The site on the transcriptional regulator MraZ, from an unclassified deltaproteobacterium, poses a mixed chemical problem. Leucine, isoleucine and phenylalanine side chains lie close to arginines and other polar groups, so a binder must cover nonpolar surface while accommodating neighbors that need water or hydrogen-bond partners. The starting design is a 69-residue minibinder that meets the site with two helices.

Target sequence: MPSGRVPKSTGASVRGGENRELGSFMFRGTFEHTLDAKGRISVPRKYREELTEGSEQEVMLTRGLHRCLVLYPMARWAEFEERILTRSQFDLQVIRAKRIFVAGATECPLDGQGRILCPPSMRQYAKLDKDVVWVGQLDTIELWSAEEWERVREAALESSDAEMTFDDTFSAALAQLGL

Starting binder: MTAEEIEEQIRKTKLLISMSKRFKRNTQETIAEHGATELNVETVAELGELIAELKEYLAELQRELAALQ

A model of the two together, with the target as the first chain:
Amino acid sequence: MPSGRVPKSTGASVRGGENRELGSFMFRGTFEHTLDAKGRISVPRKYREELTEGSEQEVMLTRGLHRCLVLYPMARWAEFEERILTRSQFDLQVIRAKRIFVAGATECPLDGQGRILCPPSMRQYAKLDKDVVWVGQLDTIELWSAEEWERVREAALESSDAEMTFDDTFSAALAQLGL
Amino acid sequence: MTAEEIEEQIRKTKLLISMSKRFKRNTQETIAEHGATELNVETVAELGELIAELKEYLAELQRELAALQ
Repeated sequence: MPSGRVPKSTGASVRGGENRELGSFMFRGTFEHTLDAKGRISVPRKYREELTEGSEQEVMLTRGLHRCLVLYPMARWAEFEERILTRSQFDLQVIRAKRIFVAGATECPLDGQGRILCPPSMRQYAKLDKDVVWVGQLDTIELWSAEEWERVREAALESSDAEMTFDDTFSAALAQLGL
Repeated sequence: MTAEEIEEQIRKTKLLISMSKRFKRNTQETIAEHGATELNVETVAELGELIAELKEYLAELQRELAALQ
């Protein structure tokens, strides 16, 4: 009892300065989960509730800029693809880079228990082991090994290099390129 | 282009180089840890070519900016 620290938390107690209702679907918080021997992992209930509201039966899983994975609701992935396809005046190098980044993107259906099967190649890229962490990034979700998450957080606290910061995500980096 | 536009292109090009280098490094580490796959070998090769091209473009932009100042 004396060390009765709350176990895996219900997510972030993040208190953004947003008093206004956002209307929908904001992936927030950090959730510790486990990957089973077959590579399945439960999507946090709060995230599943948002996905179900959008009638999402699957998510798109991609490789992140860190050794992590990025999950897009299919509706967000469709918007991302549309922006790629309609950028006619954009530098050819940016378009080429984006195609390389999304090569291997994989649709992962949610099963009847709200779990996804993470492909072996994705587990290898993200160094996933038993202990994983779901990290909400507003319009997308990241999936990290617990070990890599801790390493990146510690490195970010020691570094002030502005080119790649602790909070840089694939989606945020693309937005800076006008995508 | 104006100097301001060139500076913005320099920033974007540097960011894309940084992203590409990070992705390439992660993929190379994955290959070293788990062995090559067709996708991973292609990713490393394509990013290597892209990074080289982006560095040439960056040098060109930097020369253009210097010429305006």

All structures here are computed models of the binder with its target, and every outcome is a prediction drawn from them rather than a measurement. Each trial alters the template, meaning the best design so far, and is compared with it.

## Trial 1: position 53

Arginine in place of the binder's Glu53 leaves predicted affinity about unchanged. The glutamate, on helix 2, forms a salt bridge with the target's Arg96, whereas arginine sets one positive charge beside another. That bridge appears dispensable, perhaps because the binder's Glu49 also pairs with Arg96. The template keeps Glu53.

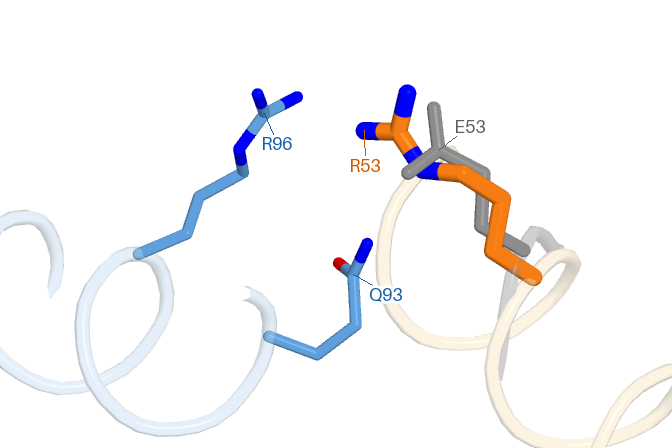
Arginine in place of Glu53 near the target's Gln93 and Arg96, with the old side chain gray, the new one orange and target residues blue. Only one of the repeated predictions is pictured each time, with dashes for its possible hydrogen bonds; the discussion ignores those that don't recur across predictions.

## Trial 2: position 47

Phenylalanine in place of Leu47 is about level by the score. This helix 2 leucine rests against the target's Ile100 and Phe101. The ring retains only Ile100, and a few packing contacts elsewhere disappear. Another hydrophobic shape seems tolerable but brings no advantage, so leucine stays.

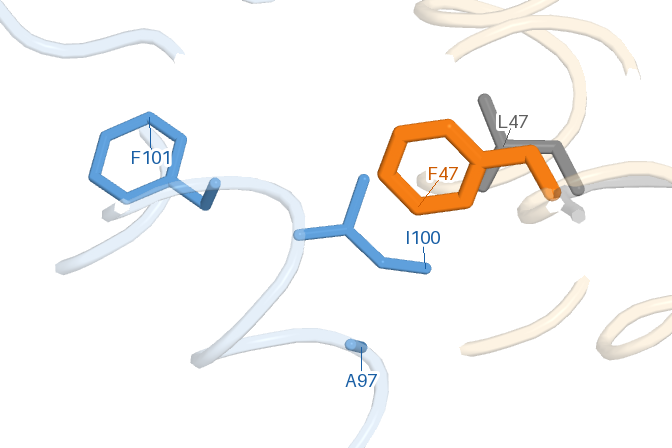
Phenylalanine in place of Leu47, with the target's Ala97, Ile100 and Phe101.

## Trial 3: position 16

With glutamine in place of Leu16, the design is predicted to bind worse. From helix 1, leucine reaches the target's Val94, Ala97, Phe101 and Leu177, while glutamine touches just Gln93 and Leu177. A polar amide probably suits this oily patch poorly. The substitution is dropped.

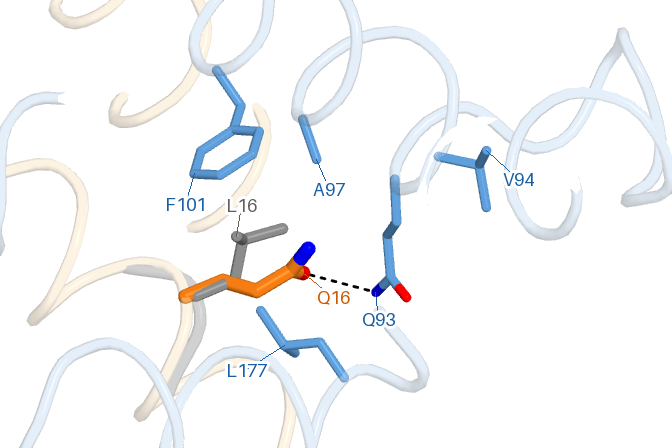
Glutamine in place of Leu16, with the target's Gln93, Val94, Ala97, Phe101 and Leu177.

## Trial 4: position 26

Tyrosine in place of Asn26 is expected to hurt. The helix 1 asparagine hydrogen-bonds to the target's Tyr125 and to the backbone of its Leu65. Tyrosine lies against both, along with His66 and Arg67, but makes neither bond. Broader packing apparently cannot replace a well-positioned amide, and Asn26 remains.

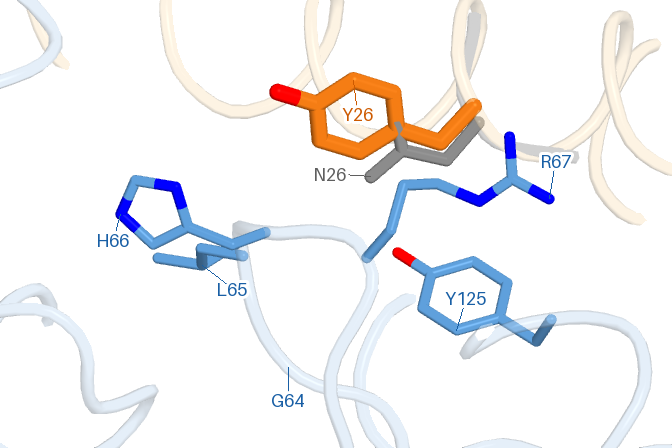
Tyrosine in place of Asn26, with the target's Leu65, His66, Arg67 and Tyr125.

## Trial 5: position 47

Predicted affinity decreases sharply with arginine in place of Leu47. The variant cannot be placed reliably on the target, so its contacts are unknown. Since phenylalanine is tolerated here, the likely problem is bringing a charge up to the target's nonpolar Ile100 and Phe101. The template is unchanged.

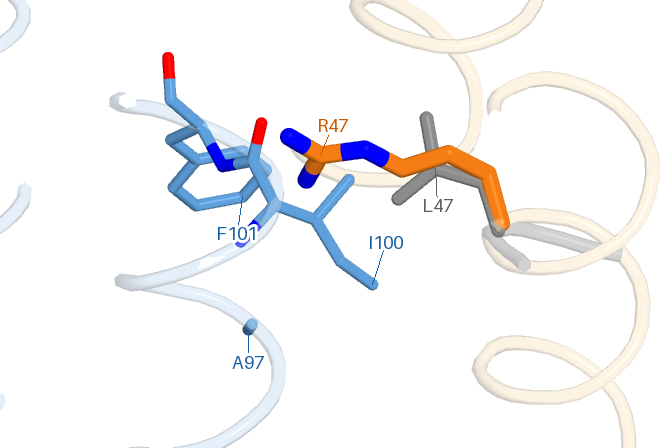
Arginine in place of Leu47, laid onto the template's pose beside the target's Ala97, Ile100 and Phe101.

## Trial 6: positions 27 and 34

Asparagine in place of Thr27, together with serine in place of His34, is predicted to bind better. Both lie on helix 1. Threonine only grazes the target's Arg63 and Tyr125, but asparagine hydrogen-bonds to the first and packs against the second. Serine, like histidine, touches the target's Gln124.

On helix 2, the binder's Leu39 and Thr43 also engage Arg63, the latter through a hydrogen bond. This network may explain the gain, although neither substitution is tested alone. Both enter the template.

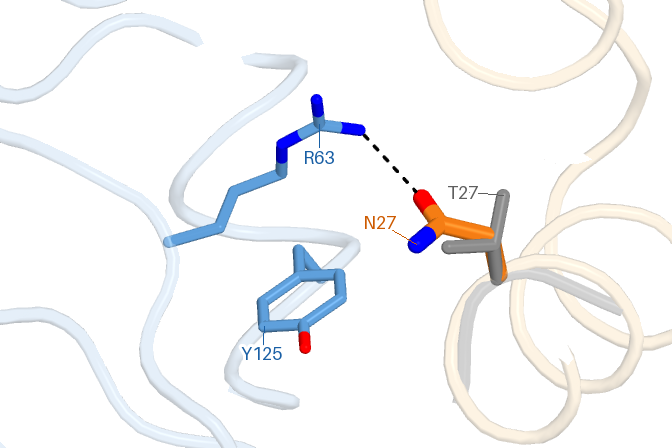
Asparagine in place of Thr27, with the target's Arg63 and Tyr125.

## Trial 7: position 40

Glutamine in place of Asn40 is inferior by the score. The helix 2 asparagine merely brushes the target's Arg63, and glutamine finds no lasting partner. Packing is also lost between the binder's Thr43 and Arg63, and between its Phe23 and the target's Gly64. The longer side chain may unsettle its neighbors, and it is not kept.

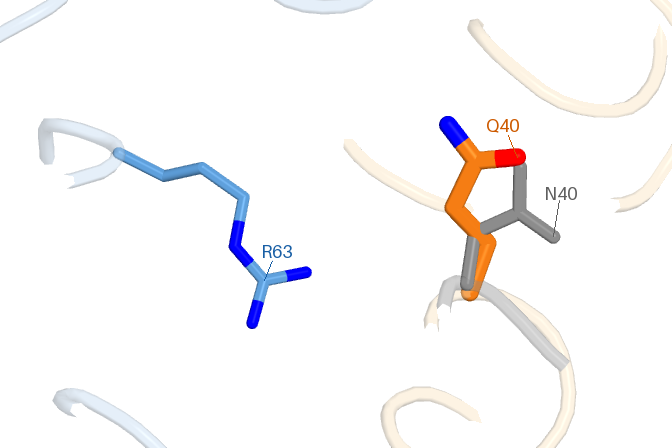
Glutamine in place of Asn40, with the target's Arg63.

## Trial 8: position 29

Predicted affinity decreases with isoleucine in place of Glu29. The glutamate, on helix 1, forms a salt bridge with the target's Arg67, which isoleucine hardly reaches. Losing the charge pair is the probable cost, so this bridge seems to matter more than the one at position 53. Glu29 stays.

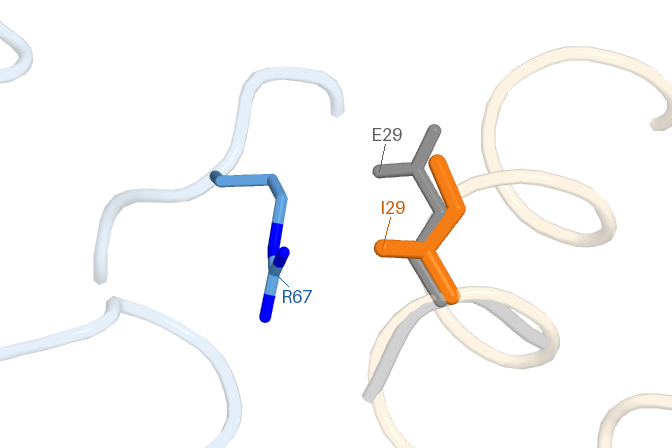
Isoleucine in place of Glu29, with the target's Arg67.

## Trial 9: position 30

Valine in place of Thr30 is superior by the score. On helix 1, threonine hydrogen-bonds to the target's Arg67 and touches Gln124. Valine, similar in shape but with a methyl where the hydroxyl was, settles against the target's Tyr125 instead. Nonpolar contact with the ring seems worth more than the hydrogen bond, perhaps because Arg67 has acidic partners nearby. Val30 joins the template.

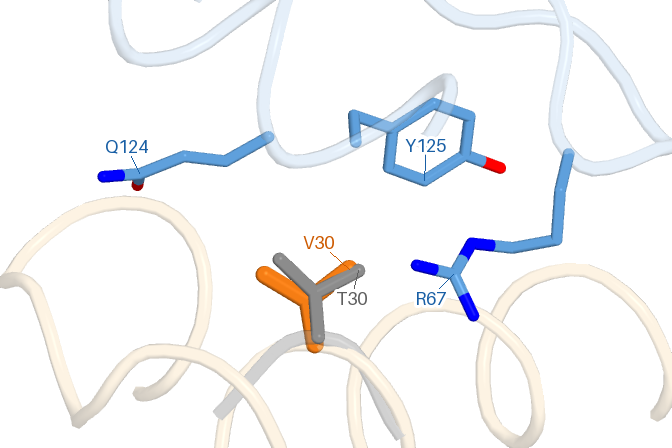
Valine in place of Thr30, with the target's Arg67, Gln124 and Tyr125.

## Trial 10: positions 19 and 54

Glutamate in place of Met19, with tyrosine in place of Leu54, is predicted to bind far worse. Methionine extends from helix 1 among the target's Leu65, Phe101, Phe170, Ala173 and Leu174. Glutamate keeps only Leu65 and Ala173, and approaches the like-charged Asp168. On helix 2, tyrosine touches the target's Gln93 as leucine does. The charge in a hydrophobic pocket is the likelier cause, but the effects cannot be separated. Neither is retained.

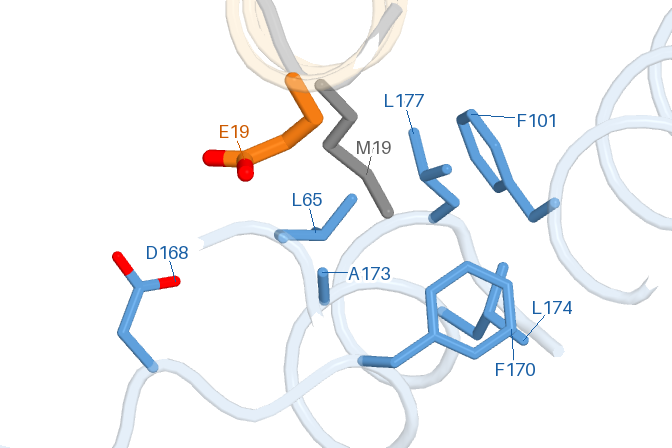
Glutamate in place of Met19, with the target's Leu65, Phe101, Asp168, Phe170, Ala173 and Leu174.

## Trial 11: positions 16 and 23

Serine in place of Leu16, combined with glutamate in place of Phe23, is expected to hurt greatly. The modeled binder has no dependable position on the target. In the template, both helix 1 residues press on the target's Phe101, with the leucine also covering Phe90, Val94, Ala97 and Leu177, and the phenylalanine Arg63 and Gly64. Removing two large nonpolar groups probably undermines the interface's center, though their shares are unknown. Both substitutions are discarded.

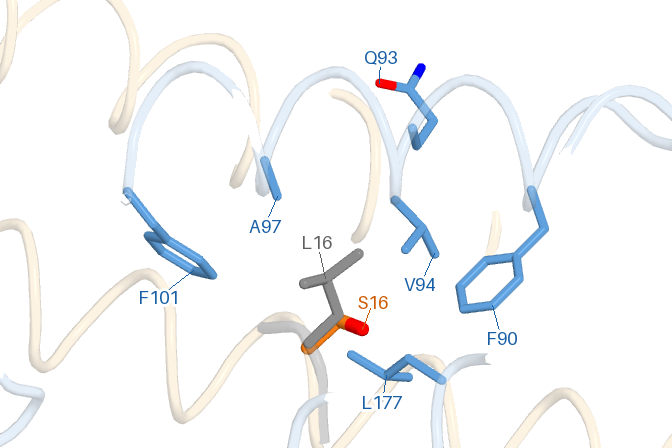
Serine in place of Leu16, laid onto the template's pose beside the target's Phe90, Val94, Ala97, Phe101 and Leu177.

## Trial 12: position 54

With valine in place of Leu54, predicted affinity decreases. Either residue touches the target's Gln93, so the direct contact explains little. However, the binder's Leu16 shifts toward Gln93 and off the target's Ala97 and Phe101, suggesting that leucine's shape at 54 supports the neighboring helix. The template keeps Leu54.

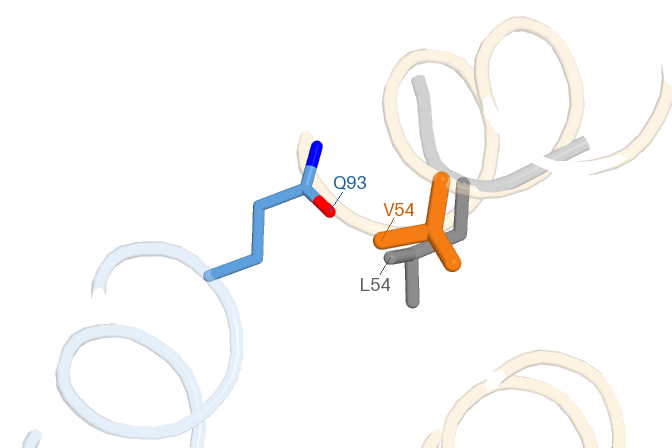
Valine in place of Leu54, with the target's Gln93.

## Trial 13: positions 20 and 53

Aspartate in place of Ser20, alongside histidine in place of Glu53, is far inferior by the score. Serine, on helix 1, has only marginal contact with the target's Phe101. Aspartate forms a salt bridge with the target's Arg96, while histidine gives up that bridge and skims Leu92. The binder's Arg11 and Lys12 also lose target contacts.

Because arginine at 53 is tolerated, losing Glu53's bridge is unlikely to be the whole explanation. A charge beside the hydrophobic center is suspect, but it is not tested alone. The pair is set aside.

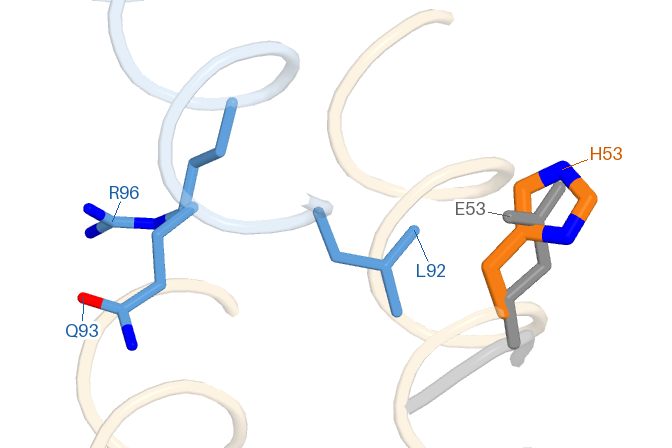
Histidine in place of Glu53, with the target's Leu92, Gln93 and Arg96.

## Trial 14: position 34

Aspartate in place of Ser34 makes little difference to predicted affinity. Both touch the target's Gln124, as the original histidine does, and the binder's Arg22 adds a contact with the target's Met164. This end of helix 1 appears permissive toward polar side chains. Ser34 remains.

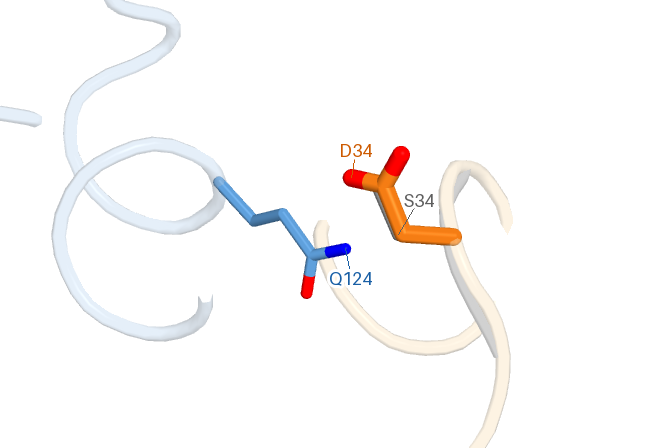
Aspartate in place of Ser34, with the target's Gln124.

## Trial 15: positions 26 and 50

Glutamine in place of Asn26, plus glutamate in place of Leu50, is predicted to bind worse. Glutamine preserves the hydrogen bond to the target's Leu65 backbone but loses the one to Tyr125. On helix 2, leucine lies against the target's Gln93, Arg96 and Ala97. Glutamate exchanges Gln93 for Ile100 and forms a salt bridge with Arg96. Either the missing hydrogen bond or a charge beside nonpolar residues could outweigh that bridge. Neither substitution is adopted.

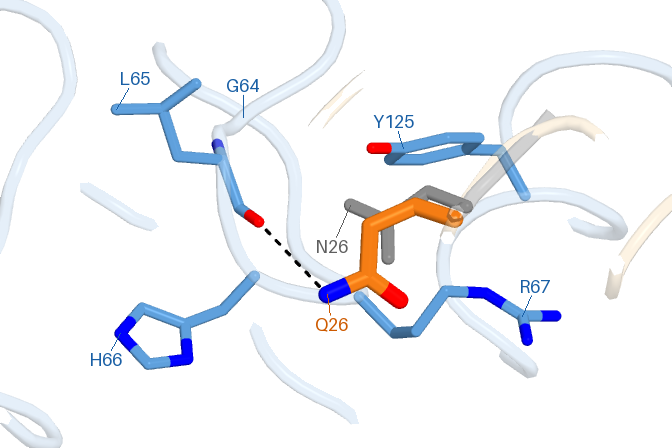
Glutamine in place of Asn26, with the target's Leu65, His66, Arg67 and Tyr125.

## Trial 16: position 33

By the score, aspartate in place of Glu33 is roughly equivalent. The shorter acid still reaches from helix 1 to form the salt bridge with the target's Arg67, suggesting that length is not critical here. The template retains glutamate.

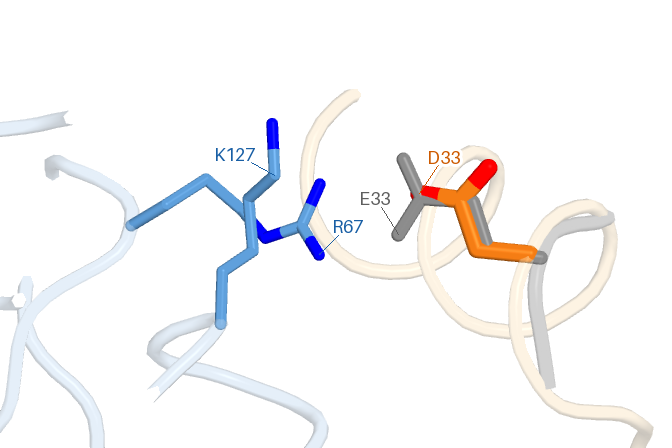
Aspartate in place of Glu33, with the target's Arg67 and Lys127.

## Trial 17: position 13

Arginine in place of Thr13 is expected to help. The helix 1 threonine scarcely meets the target's Phe90, whereas arginine reaches Asp91 for a salt bridge and Gln93 for a hydrogen bond. The binder's Arg11 also gains a hydrogen bond to the target's Gln176 backbone. These polar links apparently outweigh the packing that the binder's Lys12, Leu16 and Tyr57 lose against Phe90. Arg13 is carried forward.

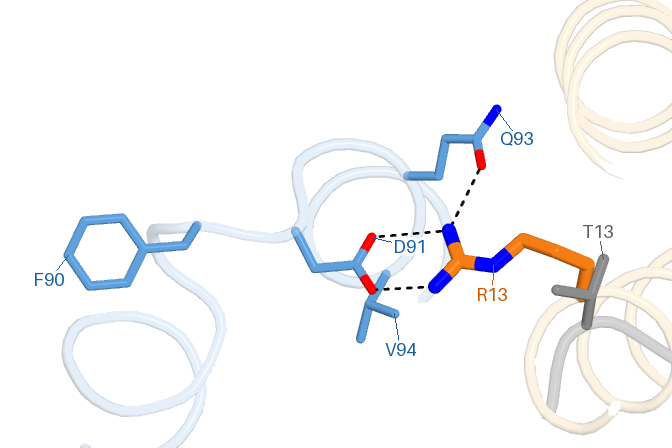
Arginine in place of Thr13, with the target's Phe90, Asp91, Gln93 and Val94.

## What the predictions favor

The best design overall carries Arg13, Asn27, Val30 and Ser34. It is predicted to bind far better than the starting design, and its interface is modeled with confidence.

Final binder: MTAEEIEEQIRKRKLLISMSKRFKRNNQEVIAESGATELNVETVAELGELIAELKEYLAELQRELAALQ

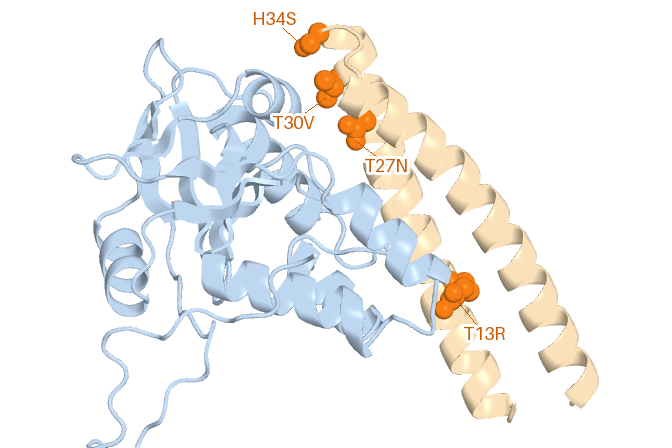
The final complex, with the target pale blue, the binder pale orange and side chains that differ from the start as orange spheres.

The predictions favor a nonpolar center, with the binder's Leu16, Met19, Phe23, Leu47 and Leu50 covering the target surface around Leu65, Val94, Ala97, Ile100, Phe101 and Leu177. Leucine also does better than valine at binder position 54. Evidence for positions 16 and 47 is direct, while 19, 23 and 50 are altered only in pairs.

Around that center, the favored side chains match particular target groups: arginine at 13 for Asp91 and Gln93, asparagine at 26 for Tyr125 and the Leu65 backbone, valine at 30 for the Tyr125 ring, and acids at 29 and 33 for Arg67. Asparagine at 27, introduced together with Ser34, supplies a partner for Arg63. Positions 34 and 53 appear more forgiving.

The models argue against polar or charged groups in the center, longer side chains at 26 and 40, and removing the acid at 29. They also give little reason to pursue extra salt bridges to the target's Arg96, since both variants that form a new one are predicted to bind worse.